# Designing a nanobody against a RapZ C-terminal domain

Our target is a RapZ C-terminal domain-containing protein from Acidobacteriota, and the sequence we use may be just one domain of it.

Here is the target: MDTSDHSVHSLRKVLLERHSPRGEAAPLRIQVLSFGHKFGTPRDMELLFDVRHLPNPFFVNGLRELPGSDRRVVRYLKDQPEVEETLKRFDDLLQYLLPQYQREGKSYLTVGIGCTGGRHRSVMIASELAARLRRAGFDAHAVHRDLRKSTTARK

And here is the starting nanobody: QVQLVESGGGPVEAGGSLRLSCAASGRISSGYVLAWFRQAPGKEREFLSVLMLDGTPFSIADSVKGRFTMSRDPAKITVYLQMNGLKPEDTAVYYCAAFDSRIMDDYDSSDGYDDWGQGTQVTVSS

Co-folded model of the target and the binder:
Amino acid sequence: MDTSDHSVHSLRKVLLERHSPRGEAAPLRIQVLSFGHKFGTPRDMELLFDVRHLPNPFFVNGLRELPGSDRRVVRYLKDQPEVEETLKRFDDLLQYLLPQYQREGKSYLTVGIGCTGGRHRSVMIASELAARLRRAGFDAHAVHRDLRKSTTARK
Amino acid sequence: QVQLVESGGGPVEAGGSLRLSCAASGRISSGYVLAWFRQAPGKEREFLSVLMLDGTPFSIADSVKGRFTMSRDPAKITVYLQMNGLKPEDTAVYYCAAFDSRIMDDYDSSDGYDDWGQGTQVTVSS
């Protein structure tokens, strides 16, 4: 590496280009997996974030049966200050960690986002976090493990 | 940190009515939800009813549907259970319980409830 008085960004870019056959680094593929703790913790995750500290739409009138992708659930959650703070802090942490995993040669990474039922909070957070990571240039997508499971208790 | 006190129990003849109250006090978070359970002699606690956070109906057990109605006083942290058409099978200790809706959504299972009142006895004579 030539002497660079420039930022860590310049060094990072040079290293990524050197590990790609076409002069570009192969992107780390990131899965942001939403799940419900009541259905068991997924295996083979590198990171797990529990978002049960956030308000639960399940008990909010009109939101119980809607998925976390529905605009009404998203609006309710985004109106809660702790949701934006949580997203910001998760995004900041991942912006720090993901380039380091890529430099170590990691090809895939799973970030788990868990709430109680896996239909509201975890779905919204996983979708939004994946979207923020994509805007930052990462190959990230959300997968919703428990989204189609019933929200109705018939006892 | 939540204190729950039930009242309004007592003896009642079959076909009669009672109204139970549960007064909640202490440090109640915005996500706390109140529910009614009962426990007949020798049986496990049975879920009866729970309201949505805004106080509208959310769930009621099939065994009491049409006879029992849960409501809330919007000016107080108090919930009620109106019991009509009482039967000897309704004889039980009736409990008020609270849980944090952020953590638990199995509202019909006693295992998830953090706080319980001491209960009030309802005895229905034939």

The site is mostly loops. A stretch from Arg52 to Arg64 carries the aromatic pair Phe58 and Phe59, with Lys38, Thr116 and the helical Arg121 nearby. The nanobody meets it with its CDR2 and CDR3 loops. We number residues sequentially along each chain, without an antibody numbering scheme.

Every structure and binding effect here comes from computation, and none from experiment. Each design makes one swap in the current lead, the best sequence so far, and is compared with it.

## Around the target's aromatic pair

We begin in CDR2, swapping leucine 53 to tyrosine, and the design is predicted to bind more tightly. Leucine lies against the target's Phe59, and their backbones share a hydrogen bond. Tyrosine keeps both features and also reaches the target's Val60, so the larger ring probably covers more of this greasy patch. This becomes the current lead.

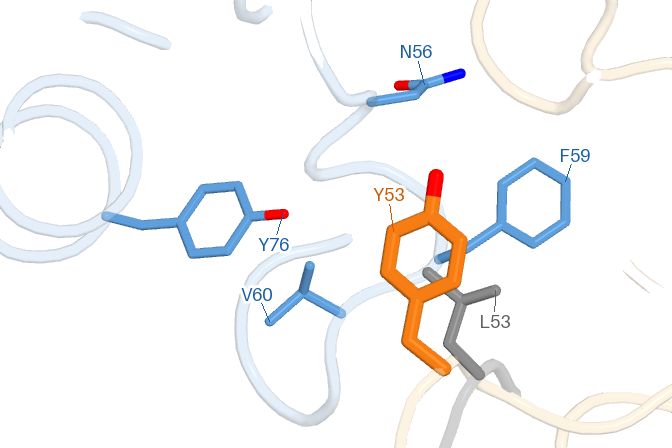
Leucine 53 to tyrosine near target Asn56, Phe59, Val60 and Tyr76, with the old side chain gray, the new one orange and target residues blue. The close-ups each come from a single predicted structure, whose polar contacts are dashed; some don't hold up in repeat predictions, and the text doesn't count them.

Over in CDR3, we change tyrosine 107 to glutamine. Computed binding goes down sharply. The tyrosine rests against the target's Phe58 and Phe59, while the glutamine design cannot be placed reliably on the target. A flexible amide is presumably a poor substitute for a ring among rings. Tyr107 stays.

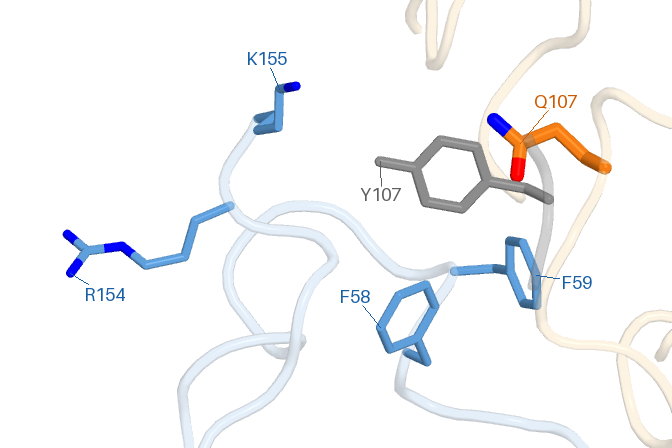
Tyrosine 107 to glutamine, with target Phe58, Phe59, Arg154 and Lys155.

Isoleucine 103 to threonine is expected to reduce affinity. Both residues make a backbone hydrogen bond to the target's Thr116, but only isoleucine leans on the target's Arg52. Arginine has a hydrocarbon stem beneath its charge, and the smaller, more polar threonine may be unable to use such a surface. We keep isoleucine.

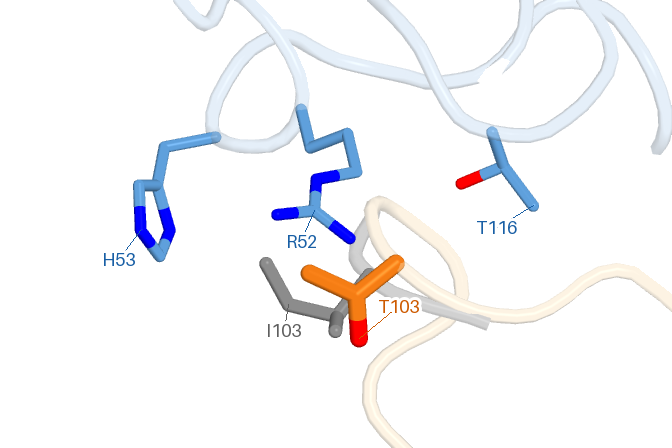
Isoleucine 103 to threonine, with target Arg52, His53 and Thr116.

Now we swap the nanobody's own phenylalanine 58 to aspartate, and predicted affinity increases. The ring sits against the target's Phe58, Phe59 and Arg64. Aspartate gives up that packing for a salt bridge with Arg64. Nearby, the nanobody's Met52 gains contact with target Phe59 and Val60, and its Tyr53 forms a hydrogen bond to the backbone of target Asn56. The benefit may come from both the charge pairing and a better seated loop. Asp58 joins Tyr53 in the current lead.

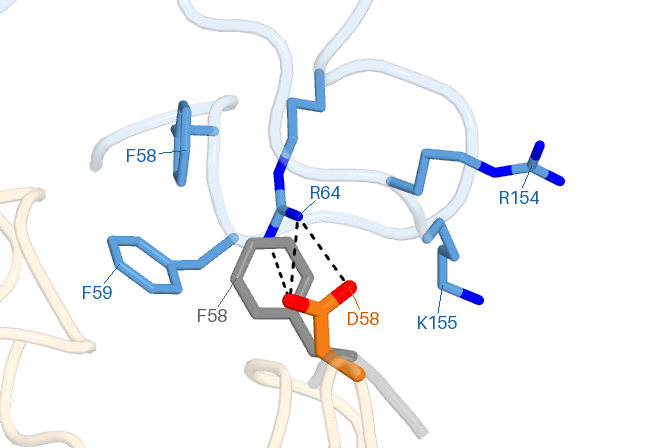
Nanobody phenylalanine 58 to aspartate, with target Phe58, Phe59, Arg64, Lys155 and Arg154.

With phenylalanine 99 to tryptophan, the nanobody is predicted to bind far more weakly. Either ring touches the target's Phe59, and the nanobody's Arg102 even gains a hydrogen bond to the backbone of target His53 and contact with Pro55. These contacts do not explain the loss, and we keep phenylalanine.

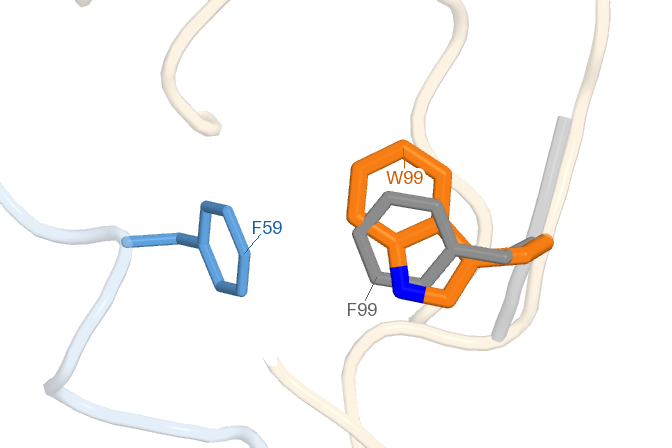
Phenylalanine 99 to tryptophan, with target Phe59.

What about changing tyrosine 53 back to leucine, now that Asp58 is present? Computed binding goes down. Leucine keeps its hold on the target's Phe59 but loses Val60 and the hydrogen bond to Asn56. The nanobody's Met52 also leaves Val60, and its Asp54 and Thr56 lose their hydrogen bonds to target Asn61. Tyrosine seems to help position its neighbors, and it stays.

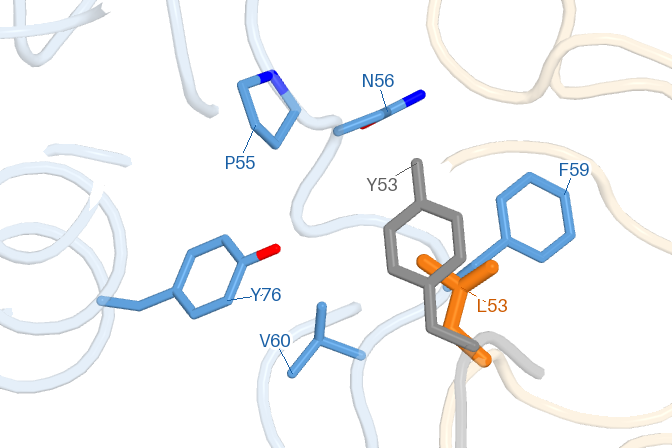
Tyrosine 53 to leucine, with target Pro55, Asn56, Phe59, Val60 and Tyr76.

## Polar contacts along CDR2 and CDR3

Swapping aspartate 105 to glycine is expected to reduce affinity greatly. This CDR3 aspartate forms a salt bridge with the target's Lys38 and lies beside its Phe58 and Phe59. The glycine design yields no trustworthy binding arrangement. Losing the charge pair and loosening the backbone could both contribute, and the current lead is unchanged.

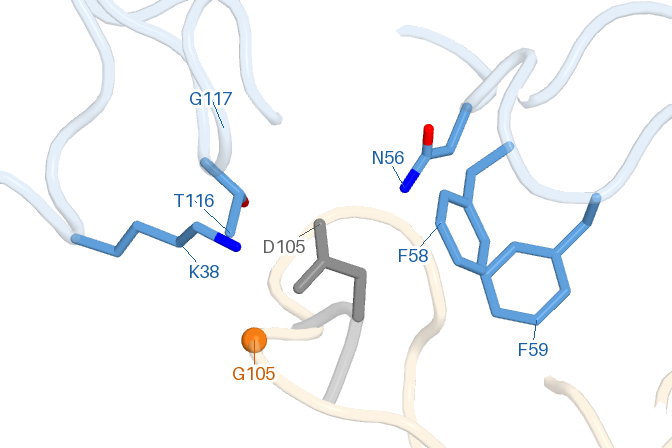
Aspartate 105 to glycine, with target Lys38, Asn56, Phe58, Phe59, Thr116 and Gly117.

For aspartate 58 to glycine, predicted affinity decreases steeply. The salt bridge to the target's Arg64 disappears, and glycine makes no lasting contact in its place. The nanobody's Tyr53 gains some contact with target Asn56, but its Asp54 loses the hydrogen bond to Asn61. This suggests that aspartate does more than relieve the bulk of the original phenylalanine. We keep it.

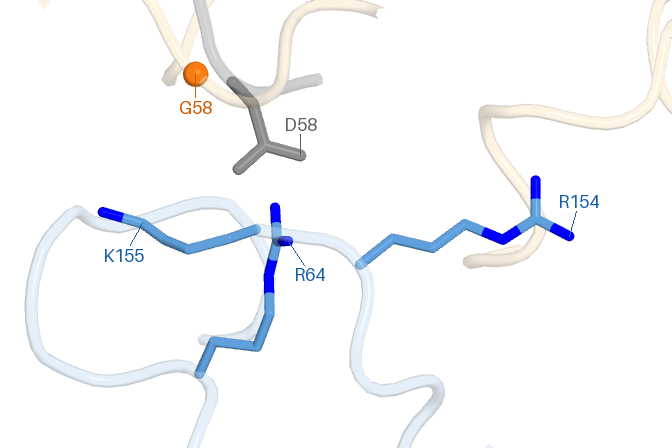
Aspartate 58 to glycine, with target Arg64, Arg154 and Lys155.

Next comes tyrosine 53 to histidine, which is predicted to bind more weakly. Like leucine, histidine retains the backbone hydrogen bond and side-chain contact with the target's Phe59, but misses Val60 and Asn56. The nanobody's Met52 again loses target Val60, and its Thr56 loses the bond to Asn61. An aromatic ring alone is apparently not enough: tyrosine's length and hydroxyl group probably matter, so it remains.

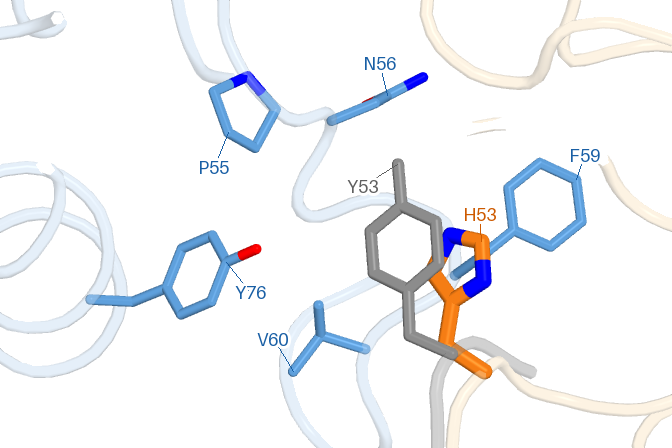
Tyrosine 53 to histidine, with target Pro55, Asn56, Phe59, Val60 and Tyr76.

One position along, we change aspartate 54 to serine, and computed binding goes down. Aspartate makes a hydrogen bond to the target's Asn61, whereas serine only grazes it, perhaps because it is too short. In CDR3, the nanobody's Ile103 also loses contact with target Arg52. Asp54 is retained.

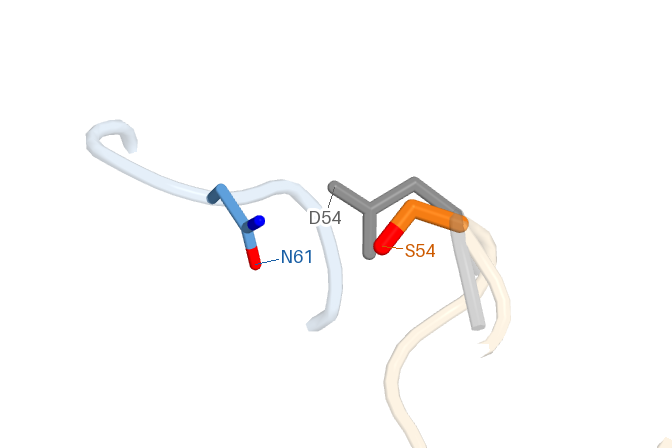
Aspartate 54 to serine, with target Asn61.

Aspartate 58 to tyrosine is expected to reduce affinity by a wide margin. Tyrosine touches the target's Phe58, Phe59 and Arg64, and forms hydrogen bonds to Arg64 and the Phe58 backbone. Yet the salt bridge is gone, the nanobody's Met52 loses target Phe59 and Val60, and its Asp54 loses the bond to Asn61. A residue can look well connected while its neighbors pay the price. Since phenylalanine, glycine and tyrosine all trail aspartate, a compact negative side chain seems the best fit, and we keep it.

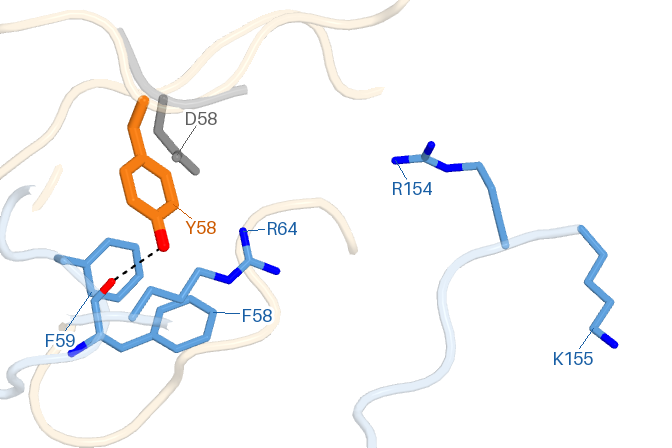
Aspartate 58 to tyrosine, with target Phe58, Phe59, Arg64, Arg154 and Lys155.

## CDR3 beside the target's Thr116 and Arg121

When we swap aspartate 105 to glutamate, predicted affinity increases. Glutamate keeps the salt bridge with the target's Lys38, adds another with Arg121 and makes a hydrogen bond to Asn56. It still touches target Phe58, and now meets Thr116 in place of Phe59. The extra methylene group likely lets the same charge reach both positive partners. Glu105 enters the current lead.

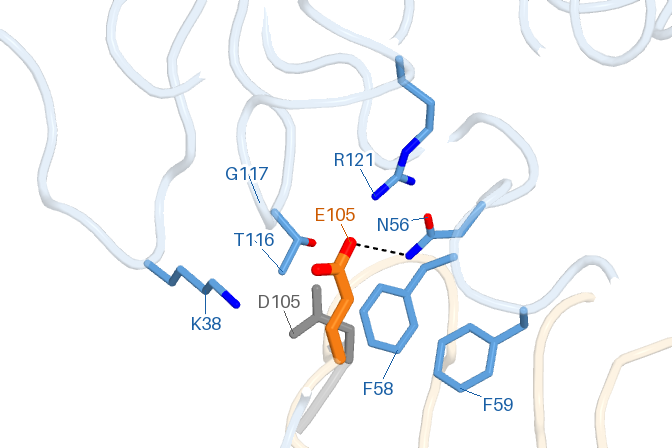
Aspartate 105 to glutamate, with target Lys38, Asn56, Phe58, Phe59, Thr116, Gly117 and Arg121.

At the same position, glutamate 105 to proline is predicted to bind much more weakly. Proline merely brushes the target's Thr116, leaving no salt bridges or bond to Asn56. The nanobody's Val33 gains contact with target Phe59, but its Ile103 loses the backbone bond to Thr116 and its Tyr107 leaves Ala153. Like glycine, proline lacks the charge, and its rigid ring may also distort the loop. Glutamate stays.

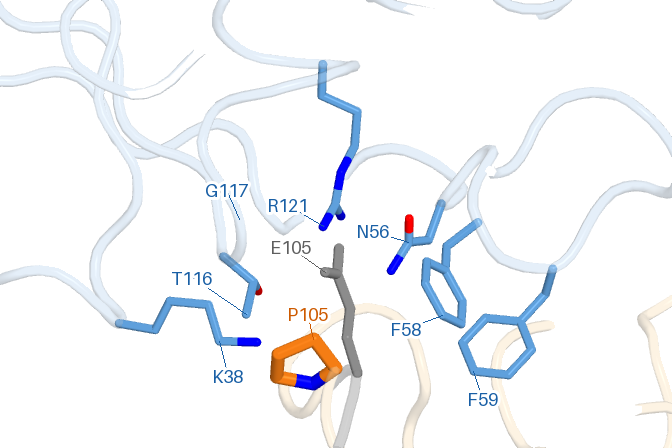
Glutamate 105 to proline, with target Lys38, Asn56, Phe58, Phe59, Thr116, Gly117 and Arg121.

Methionine 104 to leucine leaves computed binding essentially unchanged. Methionine only skims the target's Phe59 and Thr116, and leucine skims just Phe59. With so little contact, one hydrophobic side chain can plausibly stand in for the other. The current lead keeps methionine.

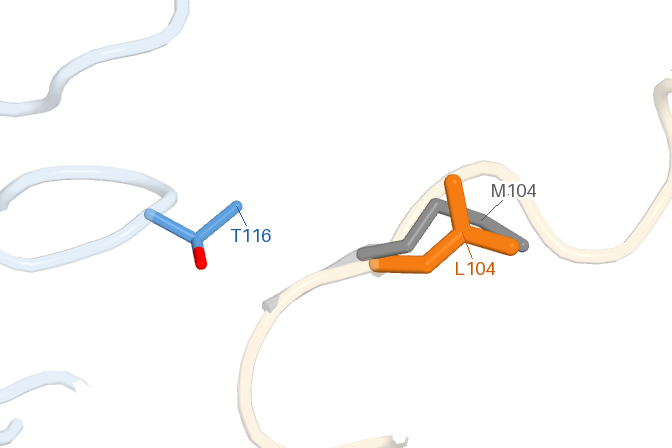
Methionine 104 to leucine, with target Thr116.

We then swap arginine 102 to glycine, and predicted affinity decreases dramatically. Arginine rests against the target's Leu54 and makes backbone hydrogen bonds to Thr116 and Arg121. With glycine, the position of the nanobody becomes uncertain. Glycine could in principle make the same backbone bonds, so the arginine side chain may help hold the loop where they can form. Arg102 stays.

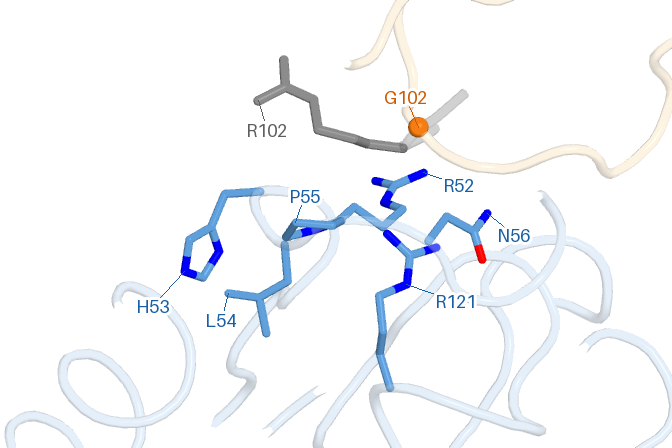
Arginine 102 to glycine, with the variant laid onto the earlier design's pose near target Arg52, His53, Leu54, Pro55, Asn56 and Arg121.

## The whole interface

The best design carries three swaps: leucine 53 to tyrosine, phenylalanine 58 to aspartate and aspartate 105 to glutamate. It is predicted to bind far more tightly than the starting nanobody, and its interface is modelled with confidence.

Here is its sequence: QVQLVESGGGPVEAGGSLRLSCAASGRISSGYVLAWFRQAPGKEREFLSVLMYDGTPDSIADSVKGRFTMSRDPAKITVYLQMNGLKPEDTAVYYCAAFDSRIMEDYDSSDGYDDWGQGTQVTVSS

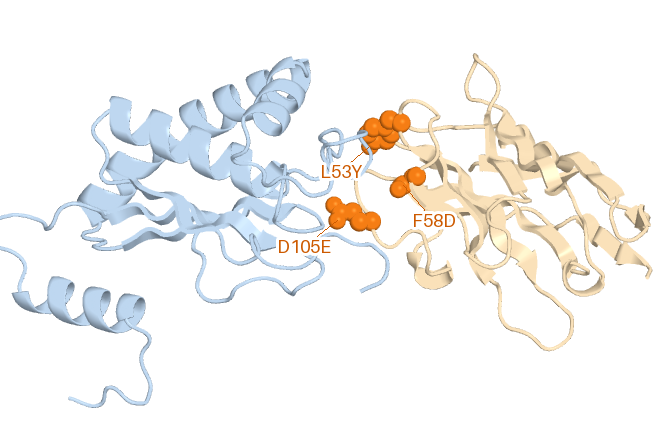
The whole final complex, with the target pale blue, the nanobody pale orange and the side chains that differ from the start as orange spheres.

So what does this target want? The predictions favor a hydrophobic, largely aromatic surround for its Phe58, Phe59 and Val60, supplied by the nanobody's Met52, Tyr53, Phe99 and Tyr107. They also favor acids of suitable reach: aspartate at nanobody position 58 for target Arg64, and the longer glutamate at 105 for target Lys38 and Arg121.

In CDR3, Ser101, Arg102 and Ile103 provide backbone hydrogen bonds, while the side chains of the latter two lie against target Leu54 and Arg52. Aspartate is preferred to serine at nanobody position 54, although its bond to Asn61 is not seen in the final model. Position 104 accepts methionine or leucine.

On the nanobody, the predictions argue against glycine at 58, 102 or 105, proline at 105, aromatic rings at 58 and tryptophan at 99. They also discourage the smaller side chains tried at 53, 103 and 107. The favored binder covers the target's exposed rings and places a negative charge within reach of its Lys38, Arg64 and Arg121.